Target, a peptidyl-prolyl cis-trans isomerase from Pseudomonadota: MQTIQSDAVVSFYYTLKNEQGEELESNQGHTPMAYLHGHNNMIPGLEAAMEGHAVGDEFTVTLSPEEGYGVREEGLEMKVPVKHLQGLPQGAKTWKPGMIALVETDQGRRHVTVVKMGRFMITVDTNHPLAGQTLSYDIKIEDIRAASDDEIAHGHAHGVGGHHHD

Starting design, an 81-residue minibinder: SRETERLLRMQRRYARAAYSGEPIINIQMVEQRFPELRTRAELQVLLNAVEVAVDRNRDDPHRRREFEEARRRVERRIREL

Predicted starting complex, target first:
Amino acid sequence: MQTIQSDAVVSFYYTLKNEQGEELESNQGHTPMAYLHGHNNMIPGLEAAMEGHAVGDEFTVTLSPEEGYGVREEGLEMKVPVKHLQGLPQGAKTWKPGMIALVETDQGRRHVTVVKMGRFMITVDTNHPLAGQTLSYDIKIEDIRAASDDEIAHGHAHGVGGHHHD
Amino acid sequence: SRETERLLRMQRRYARAAYSGEPIINIQMVEQRFPELRTRAELQVLLNAVEVAVDRNRDDPHRRREFEEARRRVERRIREL
Repeated sequence: MQTIQSDAVVSFYYTLKNEQGEELESNQGHTPMAYLHGHNNMIPGLEAAMEGHAVGDEFTVTLSPEEGYGVREEGLEMKVPVKHLQGLPQGAKTWKPGMIALVETDQGRRHVTVVKMGRFMITVDTNHPLAGQTLSYDIKIEDIRAASDDEIAHGHAHGVGGHHHD
Repeated sequence: SRETERLLRMQRRYARAAYSGEPIINIQMVEQRFPELRTRAELQVLLNAVEVAVDRNRDDPHRRREFEEARRRVERRIREL
């Protein structure tokens, strides 16, 4: 039975949950996600956990913050003028804690999380939204195939969700 | 409202994907979500995330070009509404 090794293109389903069991994201009911194994296309801890599995395998990977999106760093909060926040969804009247906003920085636009509202200034958190969280991936392997020479040269899967130059 | 809450969930989802630079969710997420998006508000949420990804990959010409192509596709869909 073929197993996941370097230079395999792996198609899979996942459900991502936080440590409270809340579903954060899933591709159930959609086209499987595909990636080229062994080319740093996934979080290293998740990629390592995929190694050696076969089509039809179902398993759970639990990642500590260090293995996932990093520990939450203090000192990454900042105050920004309300008028400098972009991305308020249509229908929302004002920003509220927990909302995601866009801010312009000298390194481009970033997503930030609203922490605290003031009348003219809003405190935002610039940590990755999942920093500091223990995460669980429930995974089902749908398909495994050998990568083409082009996929290996480019370092990415092609076709379903890969590079597509039309 | 229900629509606003849905847009907020989409915004968090795409922010996680676009901002991480981590592999599992990248240009493929954009391509998988096109059939689901029906309104300008939904497409704007995706466009915002794609624009962050373009900026984050400005020093990687290959990945930047991929996200720039995704940006153009989302923009075209918005114009077609």

The site spans a strand surface bearing target residues M99, I100, L102 and R109 to H111, together with loops around T31, I43, Y69, P89 and H128. The binder meets it through its first three helices and the loop following helix 1. All structures are computed, and the effect of each change is inferred from the predicted interface rather than measured. Each variant derives from the best design so far, called the parent.

## T4→V

In helix 1, binder T4 rests against target A92. Valine here scores level with the parent, which is retained. V4 touches target G91 as well as A92, while binder Y19 loses its contacts with target R110. The similar shapes of threonine and valine may explain the tolerance.

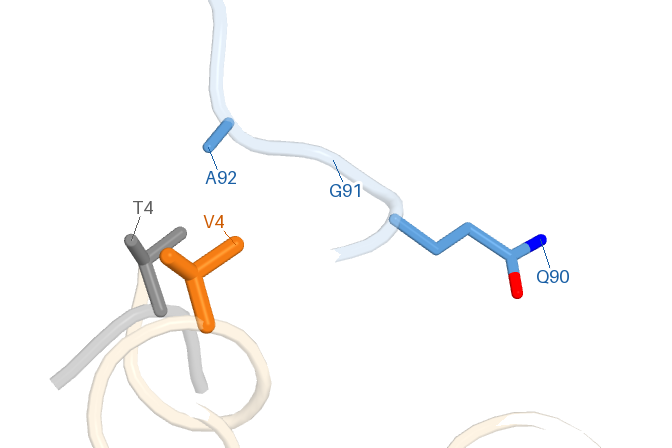
T4→V beside target Q90, G91 and A92, with the old side chain gray, the new one orange and target residues blue. The close-ups each come from a single predicted structure, whose polar contacts are dashed; the text follows the consensus of the predictions, so the two can differ.

## E22→G

This change removes a loop side chain lying against target I43 and Y69. Predicted binding is essentially unchanged, and the parent stays. G22 only grazes the target, but binder G21 gains a backbone hydrogen bond with target I43, which may offset the lost packing.

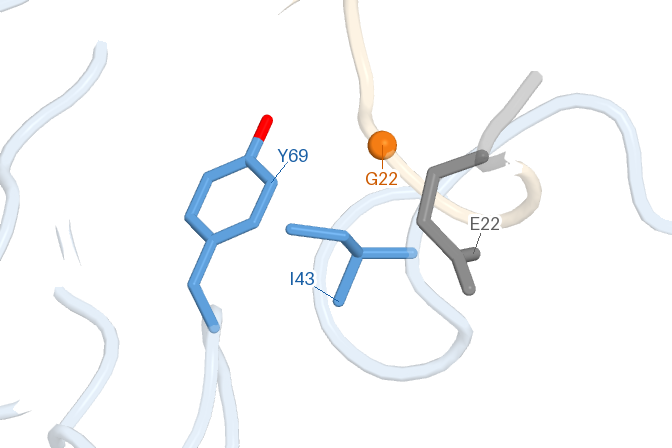
E22→G with target I43 and Y69.

## R2→A, L8→E, I24→V

Binder R2 has no consistent partner, L8 contacts target P89 and M99, and I24 brushes target N41 and M42. Together the changes are predicted to boost binding, and all are carried forward. E8 keeps leucine's partners, A2 remains free and V24 stays peripheral. Elsewhere, binder Y19, R33 and E66 gain contacts with target H111, S26 and H156, respectively. These may contribute, but no single change can be credited.

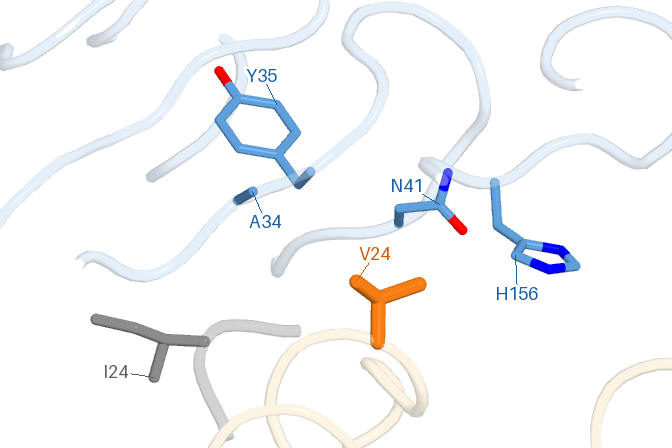
I24→V near target A34, Y35, N41 and H156, with the old binder laid onto the new pose.

## A15→L, A18→V, R73→N

Binder A15 sits against target I100 and H111, A18 skims H111, and R73 makes no stable contact. The variant scores far below the parent and is discarded. It cannot be placed reliably on the target. Crowding by leucine at position 15 is plausible, though not isolated from the other changes.

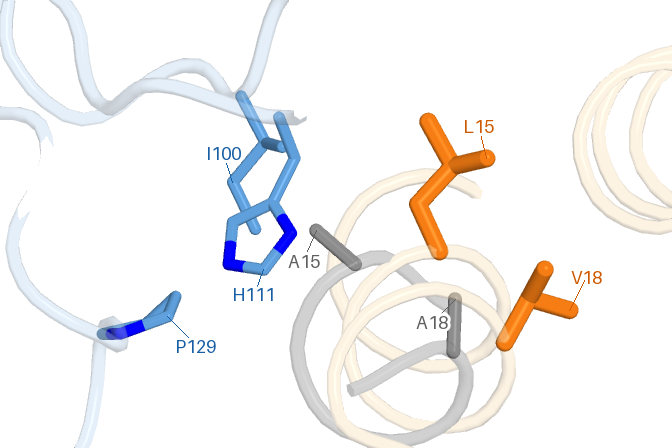
A15→L and A18→V with target I100, H111 and P129.

## Q11→R

Binder Q11 lies against target I100 and hydrogen-bonds to the backbone at G87 and I100. With arginine, predicted binding is much weaker, so glutamine stays. No dependable binding mode emerges. Glutamine's amide can both donate and accept hydrogen bonds, and the longer, charged arginine probably cannot reproduce its fit.

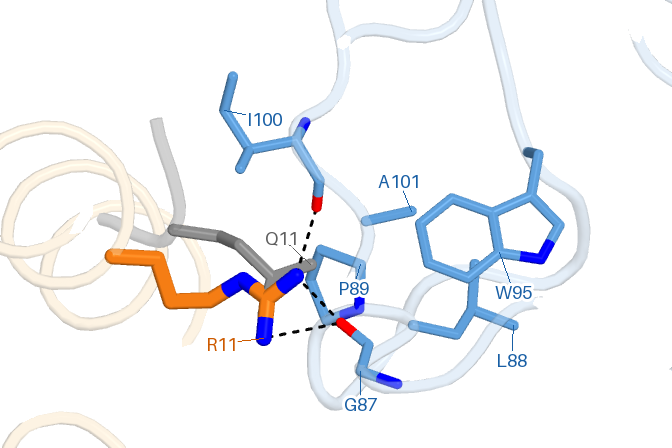
Q11→R among target residues including G87, P89 and I100.

## E8→R, R12→Q, E51→D

Binder E8 touches target P89 and M99, R12 contacts target I100 and hydrogen-bonds to the G98 backbone, and E51 forms a salt bridge with target R109. The combination is predicted to diminish binding sharply and is dropped. Most contacts survive, although position 8 loses P89 and binder Y19 leaves target R110. Such modest losses do not readily explain the decline.

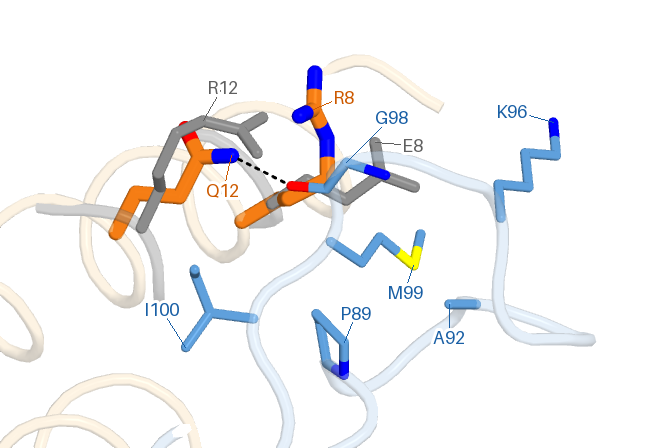
E8→R and R12→Q near target P89, G98, M99 and I100.

## R16→M, Q32→H, V52→W

Binder R16 hydrogen-bonds with target L24 and H128 and touches L130. Binder Q32 bonds to the backbone of target T31, while V52 nestles against target R109, R110 and H111. This variant scores far below the parent and is set aside. Its placement is uncertain. Losing arginine's polar group or adding tryptophan's bulk could each be responsible.

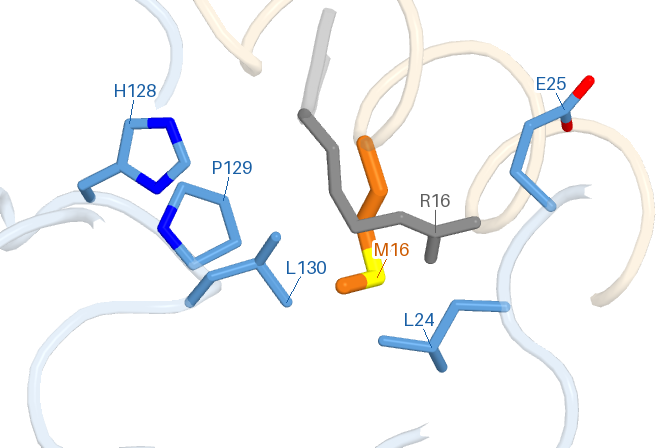
R16→M with target L24, E25, H128, P129 and L130.

## Q11→I, S20→V, E22→A

Binder Q11 bridges target G87 and I100, S20 contacts target Y69, and E22 lies along target N41 to I43, hydrogen-bonding to the I43 backbone. Predicted binding is far weaker, and the parent stands. The complex has no well-defined arrangement. Isoleucine cannot make glutamine's side-chain hydrogen bonds, an explanation consistent with Q11→R, but the loop changes may also contribute.

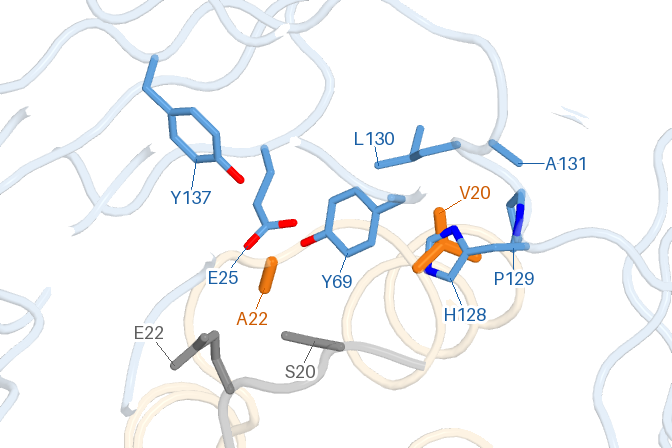
E22→A and S20→V near target Y69, H128 and L130, with the variant laid onto the parent's pose.

## T4→V, R33→D, N48→D

Binder T4 touches target A92 and bonds to the Q90 backbone, R33 hydrogen-bonds with target S26 and H30, and N48 rests on target L102. The variant scores above the parent and replaces it. The binder shifts, with V4 against target G91 and A92 and D33 disengaged. D48 retains L102 and adds a salt bridge to target R109. Since T4→V alone was neutral earlier, this charge pairing is a plausible contributor, though it is not tested separately.

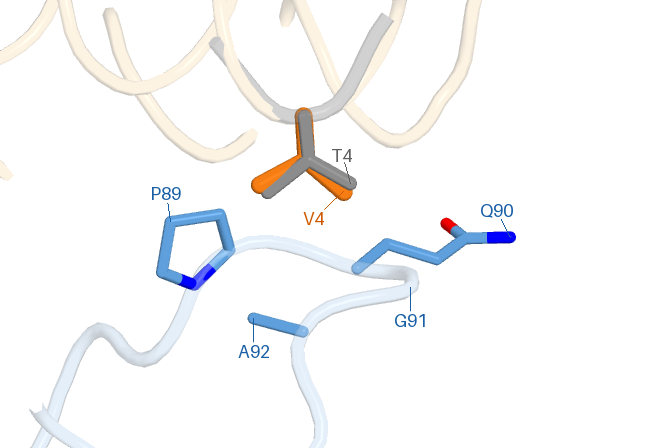
T4→V beside target P89 to A92, with the old binder laid onto the new pose.

## L7→K, E36→S, A41→M

Binder L7 and A41 meet target P89 and Q90, respectively, whereas E36 has no regular partner. These changes are predicted to diminish binding greatly and are not kept. Without a reliable model of the complex, the cause is unclear, but this target loop may accommodate added charge or bulk poorly.

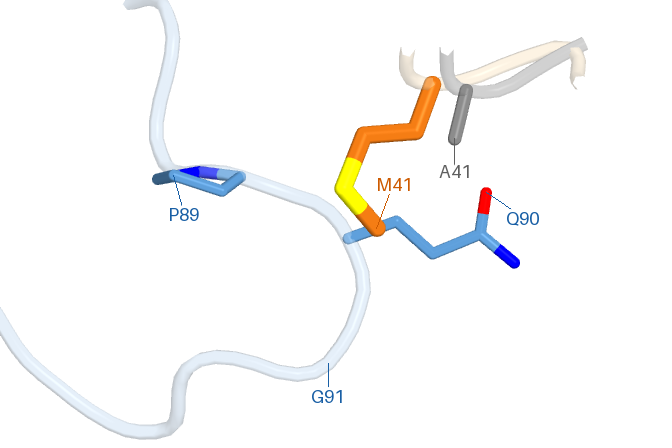
A41→M near target P89, Q90 and G91, with the variant laid onto the parent's pose.

## R12→A, A15→V, E66→F

Binder R12 and A15 both contact target I100, and A15 also touches target H111 and bonds through its backbone to H128. Binder E66 lies against target H156. The variant scores far below the parent, which remains in place. In a shifted pose, A12 and V15 largely lose I100, and binder Q11 and R16 lose hydrogen bonds to target G87 and L24, although F66 adds target H163. A second decline involving a larger residue 15 suggests limited room there, without proving it.

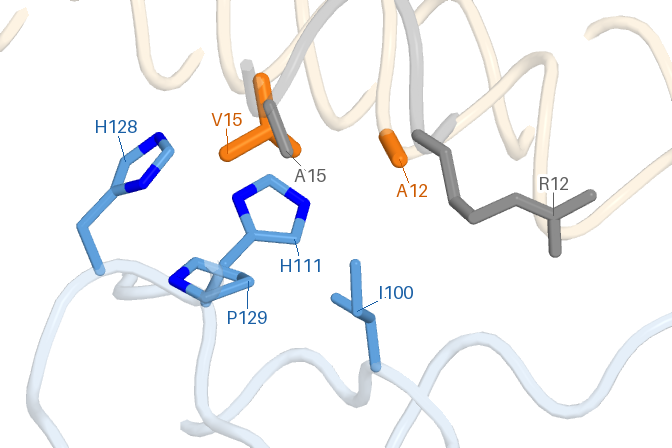
A15→V and R12→A with target I100, H111, H128 and P129.

## E8→D, Y14→F, R63→E

Binder E8 contacts target M99, Y14 grazes target H111, and R63 hydrogen-bonds to the backbone of target H39. Predicted binding is much weaker, so none of the changes is adopted. D8 makes only faint contact, F14 and E63 have no steady partners, and the displaced binder loses the bond from Q11 to target G87. The shorter acid at 8 or the charge reversal at 63 might underlie the loss.

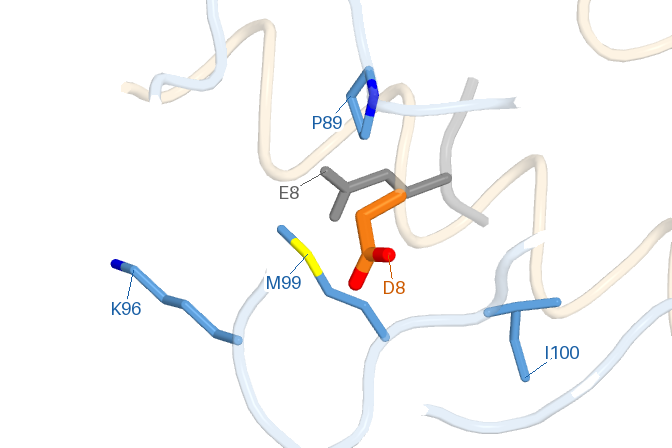
E8→D with target P89, K96, M99 and I100.

## Q32→L

In this parent, binder Q32 only brushes target T31 to A34 and V160. Leucine is predicted to boost binding and is carried forward. L32 settles against T31, and an unfavorable approach between binder R56 and target R110 disappears. With glutamine's earlier hydrogen bond already gone, a nonpolar side chain probably suits this patch better.

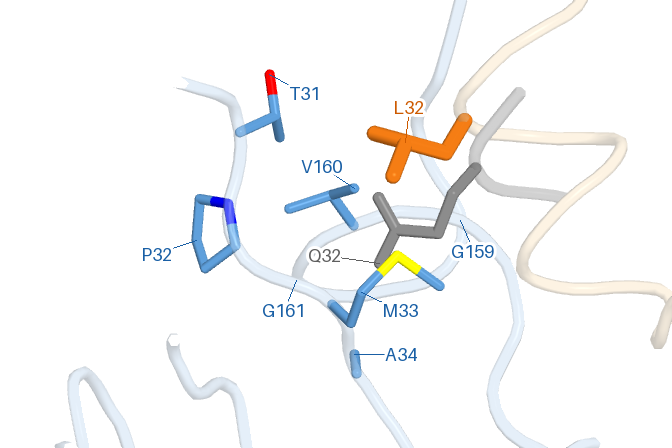
Q32→L near target T31 to A34 and G159 to G161.

## Y19→G

Binder Y19 now lies among target F12, Y14, M33 and M42, with a backbone hydrogen bond to I43. Glycine scores far below the parent, and tyrosine is retained. No trustworthy placement is found. Removing the ring presumably empties a hydrophobic pocket and may also loosen the binder loop.

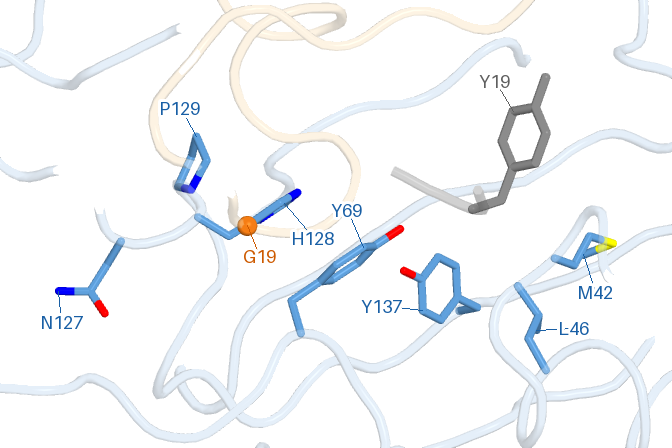
Y19→G near target M42, L46, Y69 and Y137, with the variant laid onto the parent's pose.

## P23→G

Binder P23, in the same loop, makes glancing contact with target H128. Predicted binding is stronger with glycine, and the change is kept. G23 only skims target Y69 and H128, while binder R13 loses a salt bridge to target E25 and binder V52 loses contact with target R109. The contacts do not explain the gain, though removing proline's constraint may let the loop settle more comfortably.

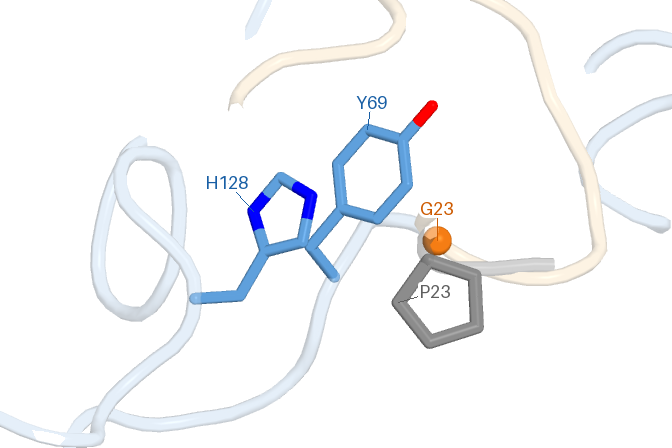
P23→G with target Y69 and H128.

## The resulting interface

The best design overall is: SAEVERLERMQRRYARAAYSGEGVINIQMVELDFPELRTRAELQVLLDAVEVAVDRNRDDPHRRREFEEARRRVERRIREL

It carries R2→A, T4→V, L8→E, P23→G, I24→V, Q32→L, R33→D and N48→D. It scores far above the starting design, and its interface is predicted with confidence.

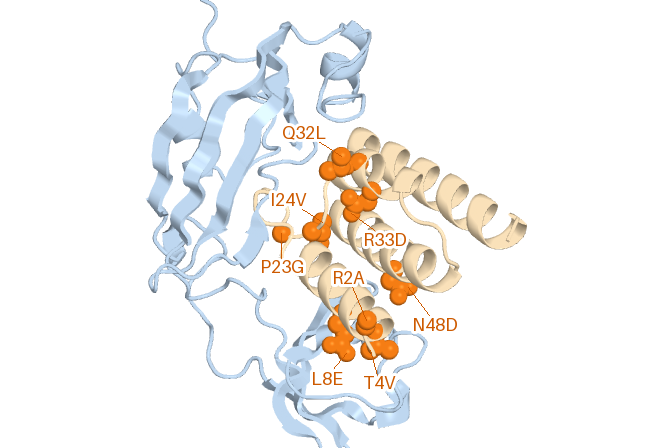
The final complex, with the target pale blue, the binder pale orange and side chains that differ from the start as orange spheres.

The predictions most clearly favor two binder anchors: glutamine at 11, bonding to the target backbone at G87, and tyrosine at 19, whose ring lies among target F12, Y14, M33 and M42. Single changes also support nonpolar leucine at 32, against target T31 and M33, and flexible glycine at 23. Positions 4 and 22 appear more tolerant, at least in the starting design.

Less directly, combined changes favor a small residue at 15 against target I100 and H111, arginine at 16 beside target L24 and E25, and an acid at 48 and compact valine at 52 near the target's basic strand. They also support keeping L7, E8 and A41 around target P89, Q90 and M99. The predictions argue against replacing the amide at 11 or removing the ring at 19 and, more tentatively, against adding bulk at 15, 41 or 52.